Side-chain recognition between a nanobody and a fish fibroblast growth factor

An aspartate stood out in this site on a fibroblast growth factor from Percomorphaceae: it lay on a strand, near two valines, and three residues of the starting nanobody's CDR2 loop converged on it. All structures and binding outcomes here were computed, not measured.

Target: MADAEMTAELGQSADGGPPLLDYRRPTRLYCRNGGHHLQIPPDGTVRGERDERDAHIVLKLKAVDRGVVIIQGTESQRYLAMNDEGRLYSSPAVTDECFFLENLEENFYNTYRAQKYQDNNWFVGLKKNGKPKLGPRTHIGQKAVFFLPRQLEDKSD

Starting nanobody, the first lead: QVQLQESGGGLVQAGGSLRLSCTTSGFTFGSIADSWFRQAPGEEREFVGAIYRFSGSTDYADSVKGRFTISRDNAKNTFYLQMNSLKTEDTAVYYCAKWEIRRVGGGLVPYYYWGQGTQVTVSS

This is the structural model for those sequences.
Amino acid sequence: MADAEMTAELGQSADGGPPLLDYRRPTRLYCRNGGHHLQIPPDGTVRGERDERDAHIVLKLKAVDRGVVIIQGTESQRYLAMNDEGRLYSSPAVTDECFFLENLEENFYNTYRAQKYQDNNWFVGLKKNGKPKLGPRTHIGQKAVFFLPRQLEDKSD
Amino acid sequence: QVQLQESGGGLVQAGGSLRLSCTTSGFTFGSIADSWFRQAPGEEREFVGAIYRFSGSTDYADSVKGRFTISRDNAKNTFYLQMNSLKTEDTAVYYCAKWEIRRVGGGLVPYYYWGQGTQVTVSS
Repeated sequence: MADAEMTAELGQSADGGPPLLDYRRPTRLYCRNGGHHLQIPPDGTVRGERDERDAHIVLKLKAVDRGVVIIQGTESQRYLAMNDEGRLYSSPAVTDECFFLENLEENFYNTYRAQKYQDNNWFVGLKKNGKPKLGPRTHIGQKAVFFLPRQLEDKSD
Repeated sequence: QVQLQESGGGLVQAGGSLRLSCTTSGFTFGSIADSWFRQAPGEEREFVGAIYRFSGSTDYADSVKGRFTISRDNAKNTFYLQMNSLKTEDTAVYYCAKWEIRRVGGGLVPYYYWGQGTQVTVSS
């Protein structure tokens, strides 16, 4: 039937195809400012958390393009997003506010910028107190926008 | 829900050029790449090339590098395959495909929406 939806394992076929650029293991994103990890709890907020045992700082980054990622909270199953005011939130589904430009900076930390609003140059950032920083208040010179991925072993519950 | 339609196939002499178009409808914001595949009689469908949504970077099969170019016109919801210096070995049904991420919580792999195919025949 013409309406049938096609699903396929892509990029790995014997005939070739675009490679699937994805992170294999869960990680934590440690913010240089204040020592918090990026937290995506189920209530739709985004904030920093210092407790390394917290389940909502365990994230999965999925590469979808050169230098572009989706960031998912593995427990909450929600996706990091930034709205048109530069406010961080999380979404239960992937939307075009969920794509982030990931860059490895010279200091070996990563930065993440909202792809949809890339002309605004809005970074993901956490204040020293762990509250999210509004995109318009971010810039590359701030510790708040630098994140170190801290890999986890893939461990079953 | 997403539909793709190829156009521009036909008969062309070896050394000639042909431009295929793929018009899409029902596009969602989960798309990450637009691509072309081809299938010759008795052969498996093979990758020809792709263009990534955000970077605009391209990948091509070795057999077509330097001869084929993929481009996109987002305003028209259309992407293209410019085929130059055609060889008889390029004879195939050409399919466009849109690579889309869907249902991230549902074990996300990108999947393709496929067009119906258009015949390209290269005569000597």

Numbering is sequential along each chain and follows no antibody scheme.

Mutant 1. Phe54→Trp enlarged a CDR2 ring that rested against target Asp65, Val68, Phe99 and Gln115 while its backbone hydrogen-bonded to Asp65. Predicted binding was greatly reduced. No reliable complex emerged, suggesting that the indole was too big for this niche.

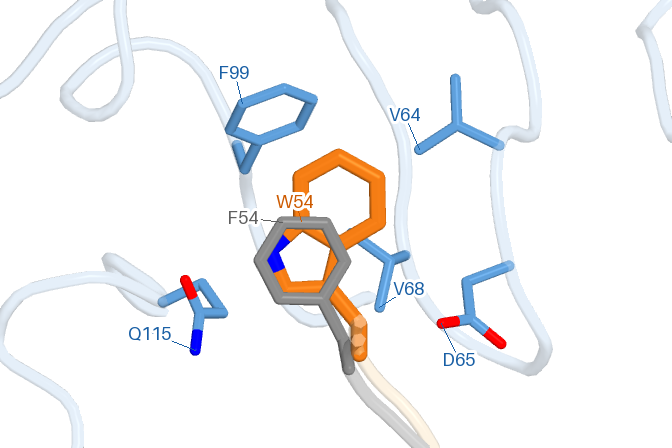
Phe54→Trp overlaid on the earlier pose near target Asp65, Val68 and Phe99, with the old side chain gray, the new one orange and target residues blue. Each close-up shows one of several predicted models, with close polar atoms joined by dashes; a bond that most other predictions lack is treated as absent in the text.

Mutant 2. Pro110→Ile replaced a CDR3 proline that only grazed target Leu10. The mutant was predicted to bind more tightly and became the current lead. Isoleucine merely brushed target Met6 and Ala8, but the nanobody shifted, bringing its Ser57, Ile101 and Arg103 to target Arg66, Val94 and Gln77, respectively. Releasing proline's backbone constraint probably let the loop settle better.

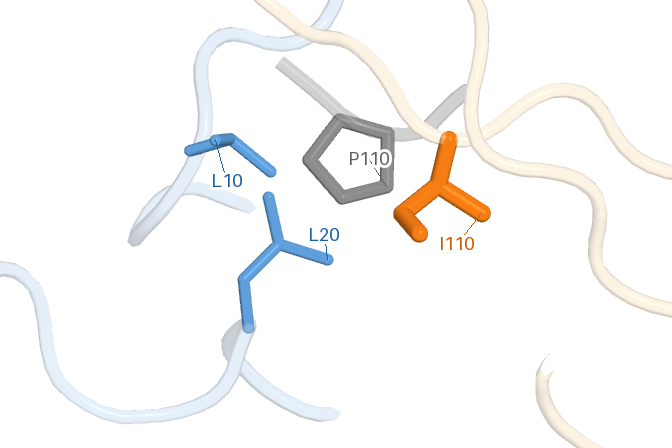
Pro110→Ile near target Leu10 and Leu20.

Mutant 3. Arg103→Ser shortened a CDR3 side chain that lay against target Tyr79 and hydrogen-bonded to the backbone of Gln77 and Pro92. A predicted gain made this the current lead. Serine hydrogen-bonded to Tyr79, and binder Leu108 reached target Ile70, perhaps because the loop could approach more closely.

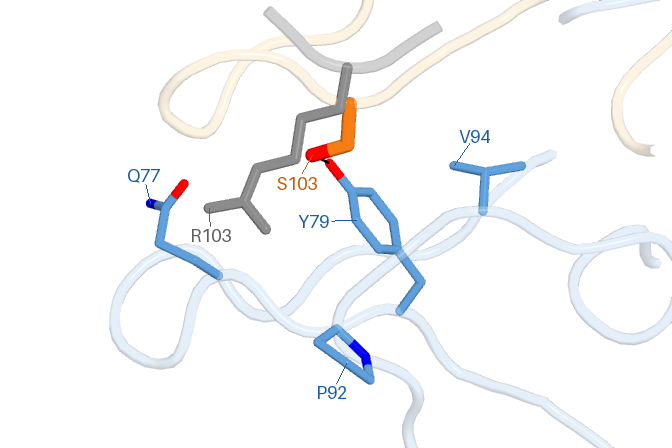
Arg103→Ser with target Gln77, Tyr79 and Pro92.

Mutant 4. Arg53→Leu in CDR2 accompanied Gly107→Ile and Ile110→Tyr in CDR3. Arg53 had formed a salt bridge with target Asp96, while Gly107 skimmed Gln77 and Tyr79, and Ile110 the target's N-terminal segment. The combination was predicted to weaken binding. Ile107 met target Glu9 and Tyr110 paired backbones with Thr7, but these additions may not have repaid the lost salt bridge.

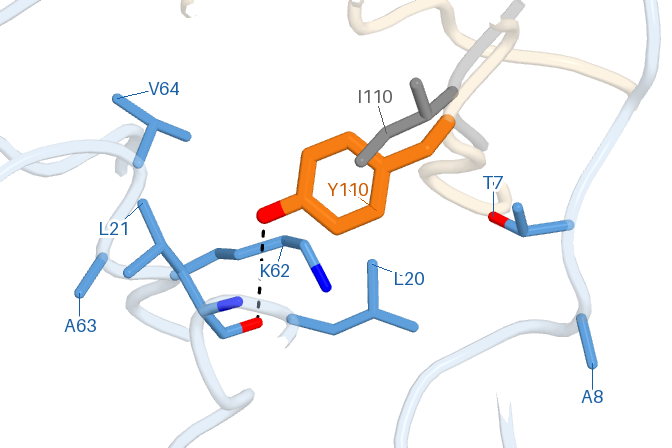
Ile110→Tyr near target Thr7 and Leu20.

Mutant 5. Ser55→His in CDR2 was combined with Trp99→Val and Ser103→Phe in CDR3. The serines had hydrogen-bonded to target Asp65 and Tyr79, respectively, and the tryptophan had leaned on Leu20. The mutations were predicted to destabilize the complex severely. The nanobody could not be placed with confidence; crowding at either serine position was plausible, but no single mutation could be blamed.

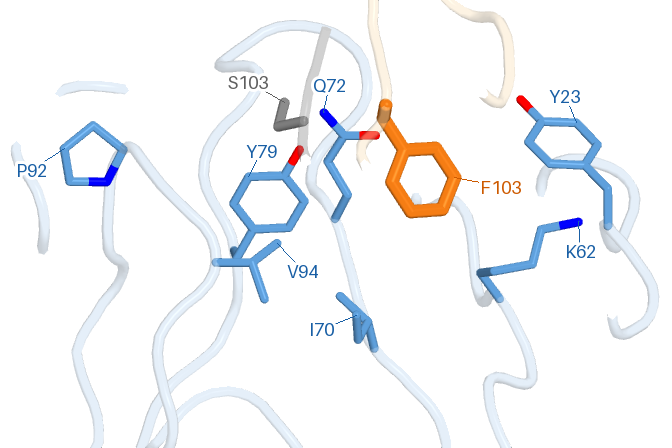
Ser103→Phe among target Ile70, Tyr79 and Val94.

Mutant 6. Trp99→Phe trimmed the CDR3 ring that touched target Leu20. Predicted binding was reduced. The smaller ring found no lasting partner, although binder Phe29 and Ser103 gained contacts. Tryptophan's reach seemed to matter here.

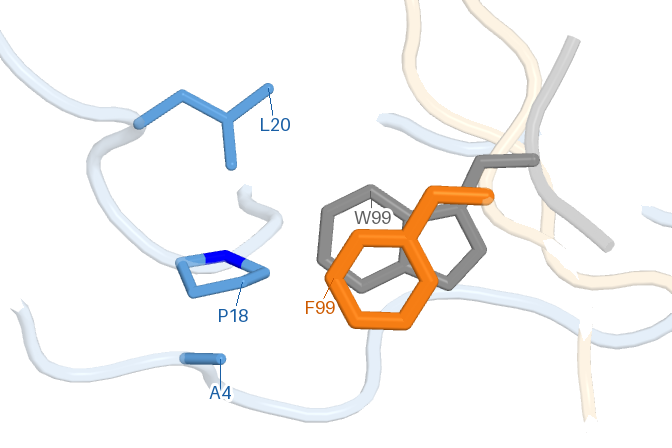
Trp99→Phe near target Pro18 and Leu20.

Mutant 7. Tyr111→Val removed a CDR3 ring lying along target Ala4, Glu5 and Met6. Predicted binding was essentially unchanged. The nanobody repositioned, leaving valine in slight contact with target Met6 and Thr7, so the ring's packing appeared dispensable. The current lead kept tyrosine.

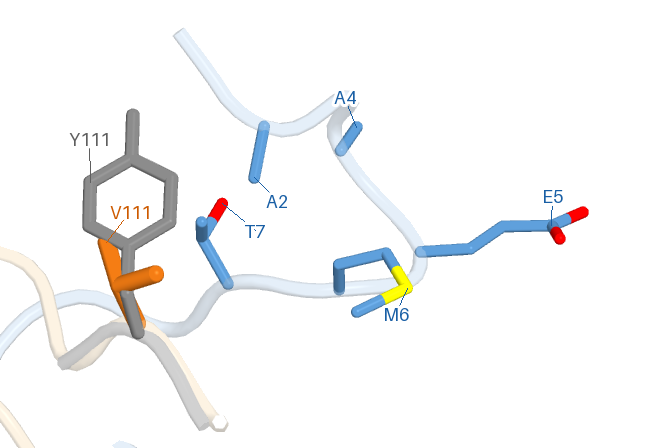
Tyr111→Val beside target Ala4, Glu5, Met6 and Thr7.

Mutant 8. Ile110→Pro restored the starting residue where isoleucine lightly touched target Glu5 through Ala8 and Leu10. This mutant was predicted to bind more weakly. Proline hardly reached target Glu9, the nanobody moved, and its Ser103 lost the hydrogen bond to target Tyr79, again suggesting that position 110 acted through loop shape.

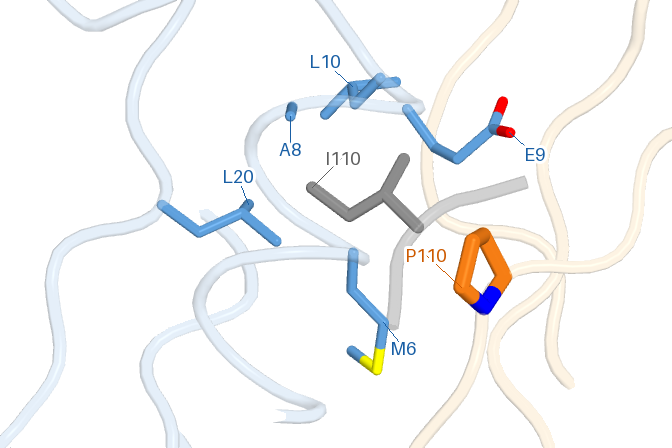
Ile110→Pro with target Met6, Ala8, Glu9 and Leu10.

Mutant 9. Ile101→Gly deleted a CDR3 side chain nestled among target Val64, Ile70 and Val94. The predicted loss was large. No dependable binding mode remained, probably because glycine left this hydrophobic patch uncovered and loosened the loop.

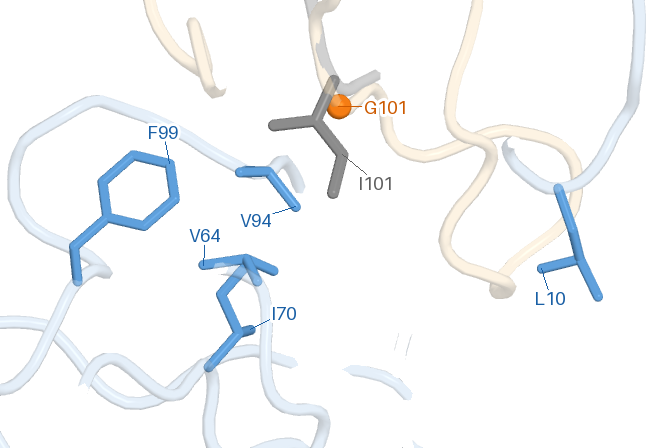
Ile101→Gly among target Val64, Ile70 and Val94.

Mutant 10. Phe54→His put a smaller, polar ring where phenylalanine met target Asp65, Val68, Phe99 and Gln115. It was predicted to weaken binding. Histidine kept the backbone bond to Asp65 but exchanged target Phe99 and Gln115 for Leu101, and binder Arg53, Ile101 and Ser103 lost contacts too. The niche apparently preferred a nonpolar ring.

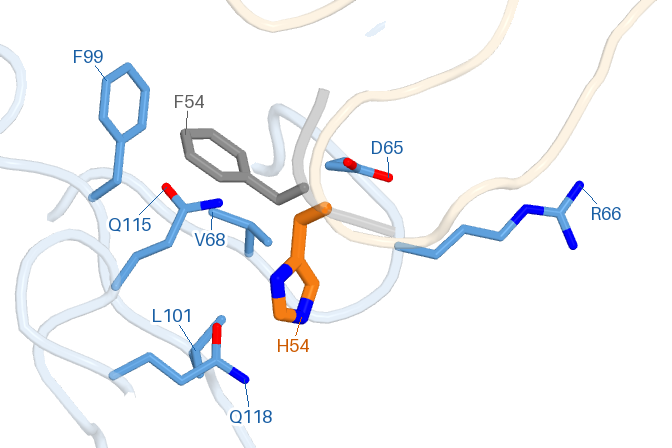
Phe54→His with target Asp65, Val68, Phe99 and Leu101.

Mutant 11. Ser103→Glu, Gly105→Ala and Leu108→Val altered CDR3 together. Ser103 had hydrogen-bonded to target Tyr79, Gly105 had grazed Gln77, and Leu108 had paired backbones with Leu10 while touching Lys62, Ile70 and Tyr79. Predicted binding improved, and all three passed into the current lead. In a shifted pose, Glu103 lay against target Ala93 and Val94 and bonded to the latter's backbone, the Val108 backbone bonded to target Tyr23, and Ala105 had no consistent partner. Binder Phe29 gained target Val94, Thr95 and Phe99. Together, these contacts seemingly outweighed losses that included the Arg53 salt bridge.

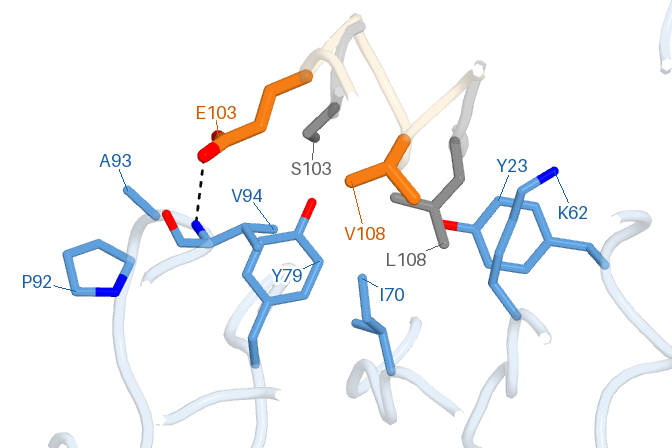
Leu108→Val and Ser103→Glu with target Tyr23, Tyr79, Ala93 and Val94.

Mutant 12. Ile32→Trp enlarged the CDR1 residue resting on target Val64. The mutant was predicted to bind far more weakly. It gave no convincing complex, most likely because there was too little room for an indole.

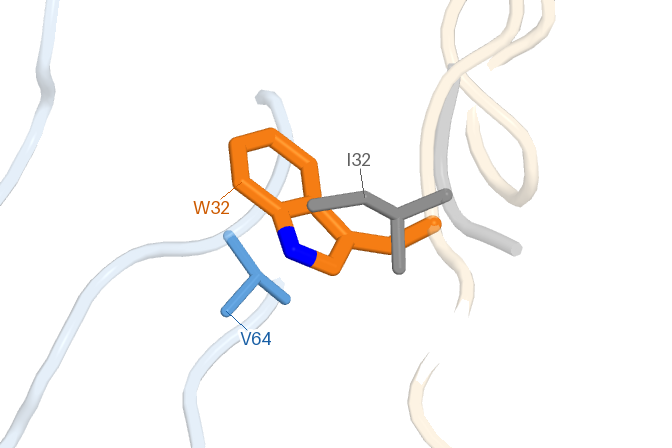
Ile32→Trp beside target Val64.

Mutant 13. Ile32→Phe, Phe54→Ile and Ile110→Pro spanned all three CDRs. Ile32 had touched target Val64, Phe54 had filled its niche beside Asp65, and Ile110 by now paired backbones with Thr7 and contacted Leu21 and Lys62. The set was predicted to destabilize the complex. Phe32 gained target Phe99 as Ile54 lost it, and Pro110 gave up the bonds to Thr7. Proline's lack of an amide hydrogen offered one likely cause, though the effects were not separated.

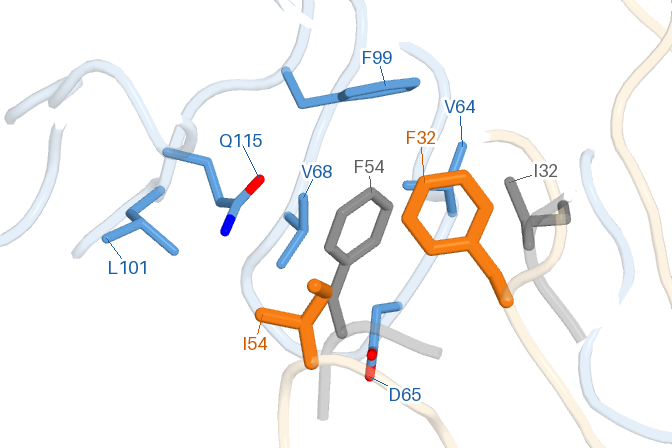
Phe54→Ile and Ile32→Phe with target Val64, Asp65, Val68 and Phe99.

Mutant 14. Ser55→Glu replaced the CDR2 serine whose hydroxyl and backbone both bonded to target Asp65. Predicted binding was sharply reduced. No trustworthy pose was found, consistent with repulsion between carboxylates and the loss of a compact hydrogen-bond donor.

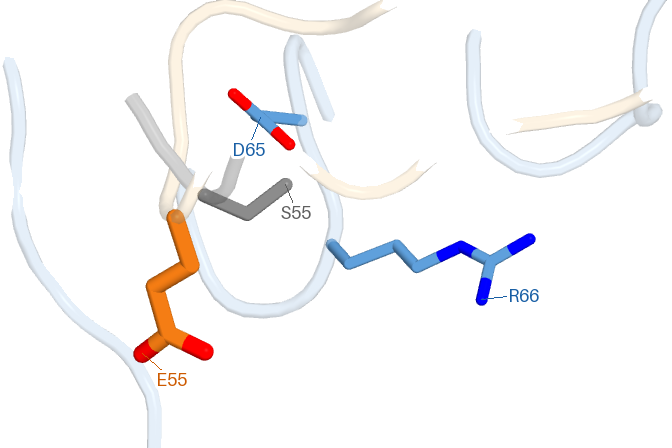
Ser55→Glu overlaid on the earlier pose, with target Asp65 and Arg66.

Mutant 15. Glu103→Arg, Val108→Leu and Ile110→Leu changed CDR3 residues hydrogen-bonded to target Val94, Tyr23 and Thr7, respectively. A large predicted loss followed. Arginine bonded instead to the backbone of target Gln77 and Pro92, and both leucines met Leu10. Binder Arg53 regained its salt bridge, but Phe29 and Tyr52 lost packing. Since Arg103 and Leu108 had both served in earlier leads, the cost may have lain in the overall rearrangement.

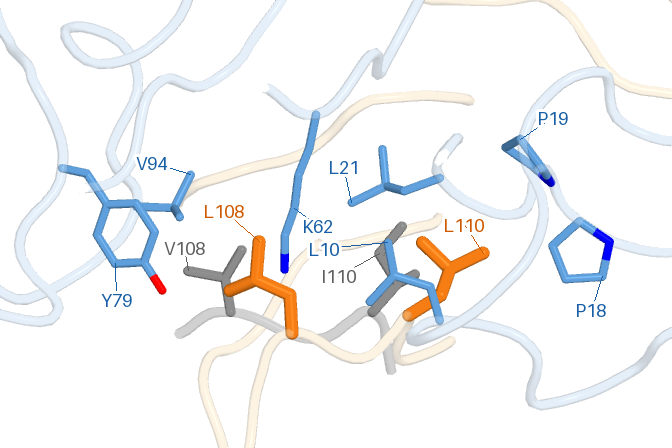
Val108→Leu and Ile110→Leu with target Leu10, Pro18, Lys62 and Tyr79.

Mutant 16. Tyr52→Asn exchanged a CDR2 ring that spanned target Pro18 and Asp65 for a short amide. The mutation was predicted to weaken binding greatly. The nanobody's placement became uncertain, presumably because asparagine could not bridge those two parts of the target.

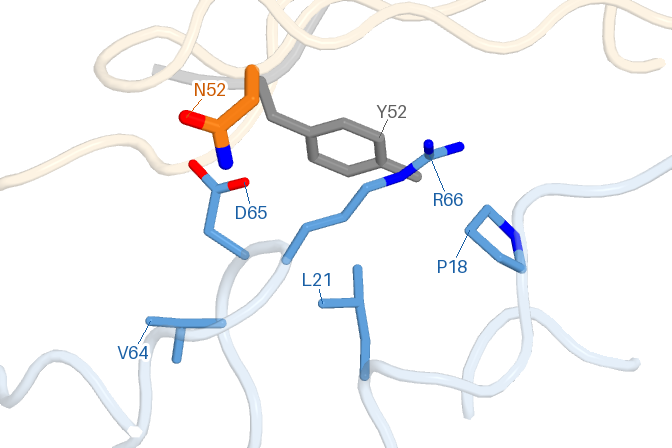
Tyr52→Asn overlaid on the earlier pose, with target Pro18 and Asp65.

Mutant 11 was the best design overall. It differed from the start by Arg103→Glu, Gly105→Ala, Leu108→Val and Pro110→Ile, and was predicted to bind far more tightly.

Final nanobody: QVQLQESGGGLVQAGGSLRLSCTTSGFTFGSIADSWFRQAPGEEREFVGAIYRFSGSTDYADSVKGRFTISRDNAKNTFYLQMNSLKTEDTAVYYCAKWEIREVAGGVVIYYYWGQGTQVTVSS

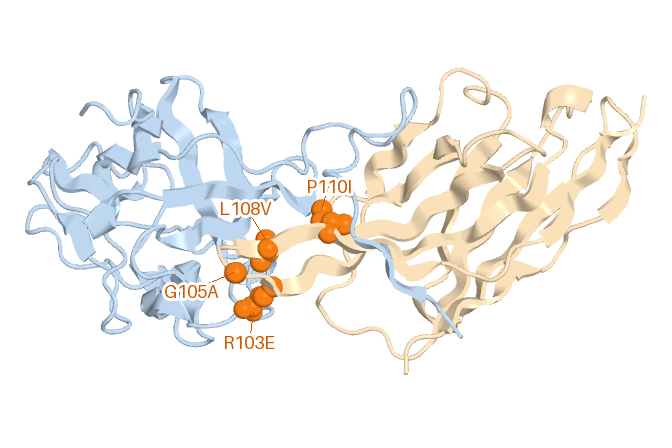
The final complex, with the target pale blue, the nanobody pale orange and side chains that differ from the start as orange spheres.

The predictions favored a binder that surrounded target Asp65 with an aromatic residue at 52, phenylalanine at 54 and a small hydrogen-bond donor at 55. They also favored isoleucines at 32 and 101 over the hydrophobic patch around target Val64, and the reach of tryptophan at 99. Glu103, Ala105 and Val108 were preferred as a set, with Ile110 free to pair its backbone with the target's N-terminal segment; position 111 tolerated valine in an earlier lead. They disfavored tryptophan at 32 or 54, histidine at 54, negative charge at 55, proline at 110, and the smaller side chains tried at 52, 99 and 101.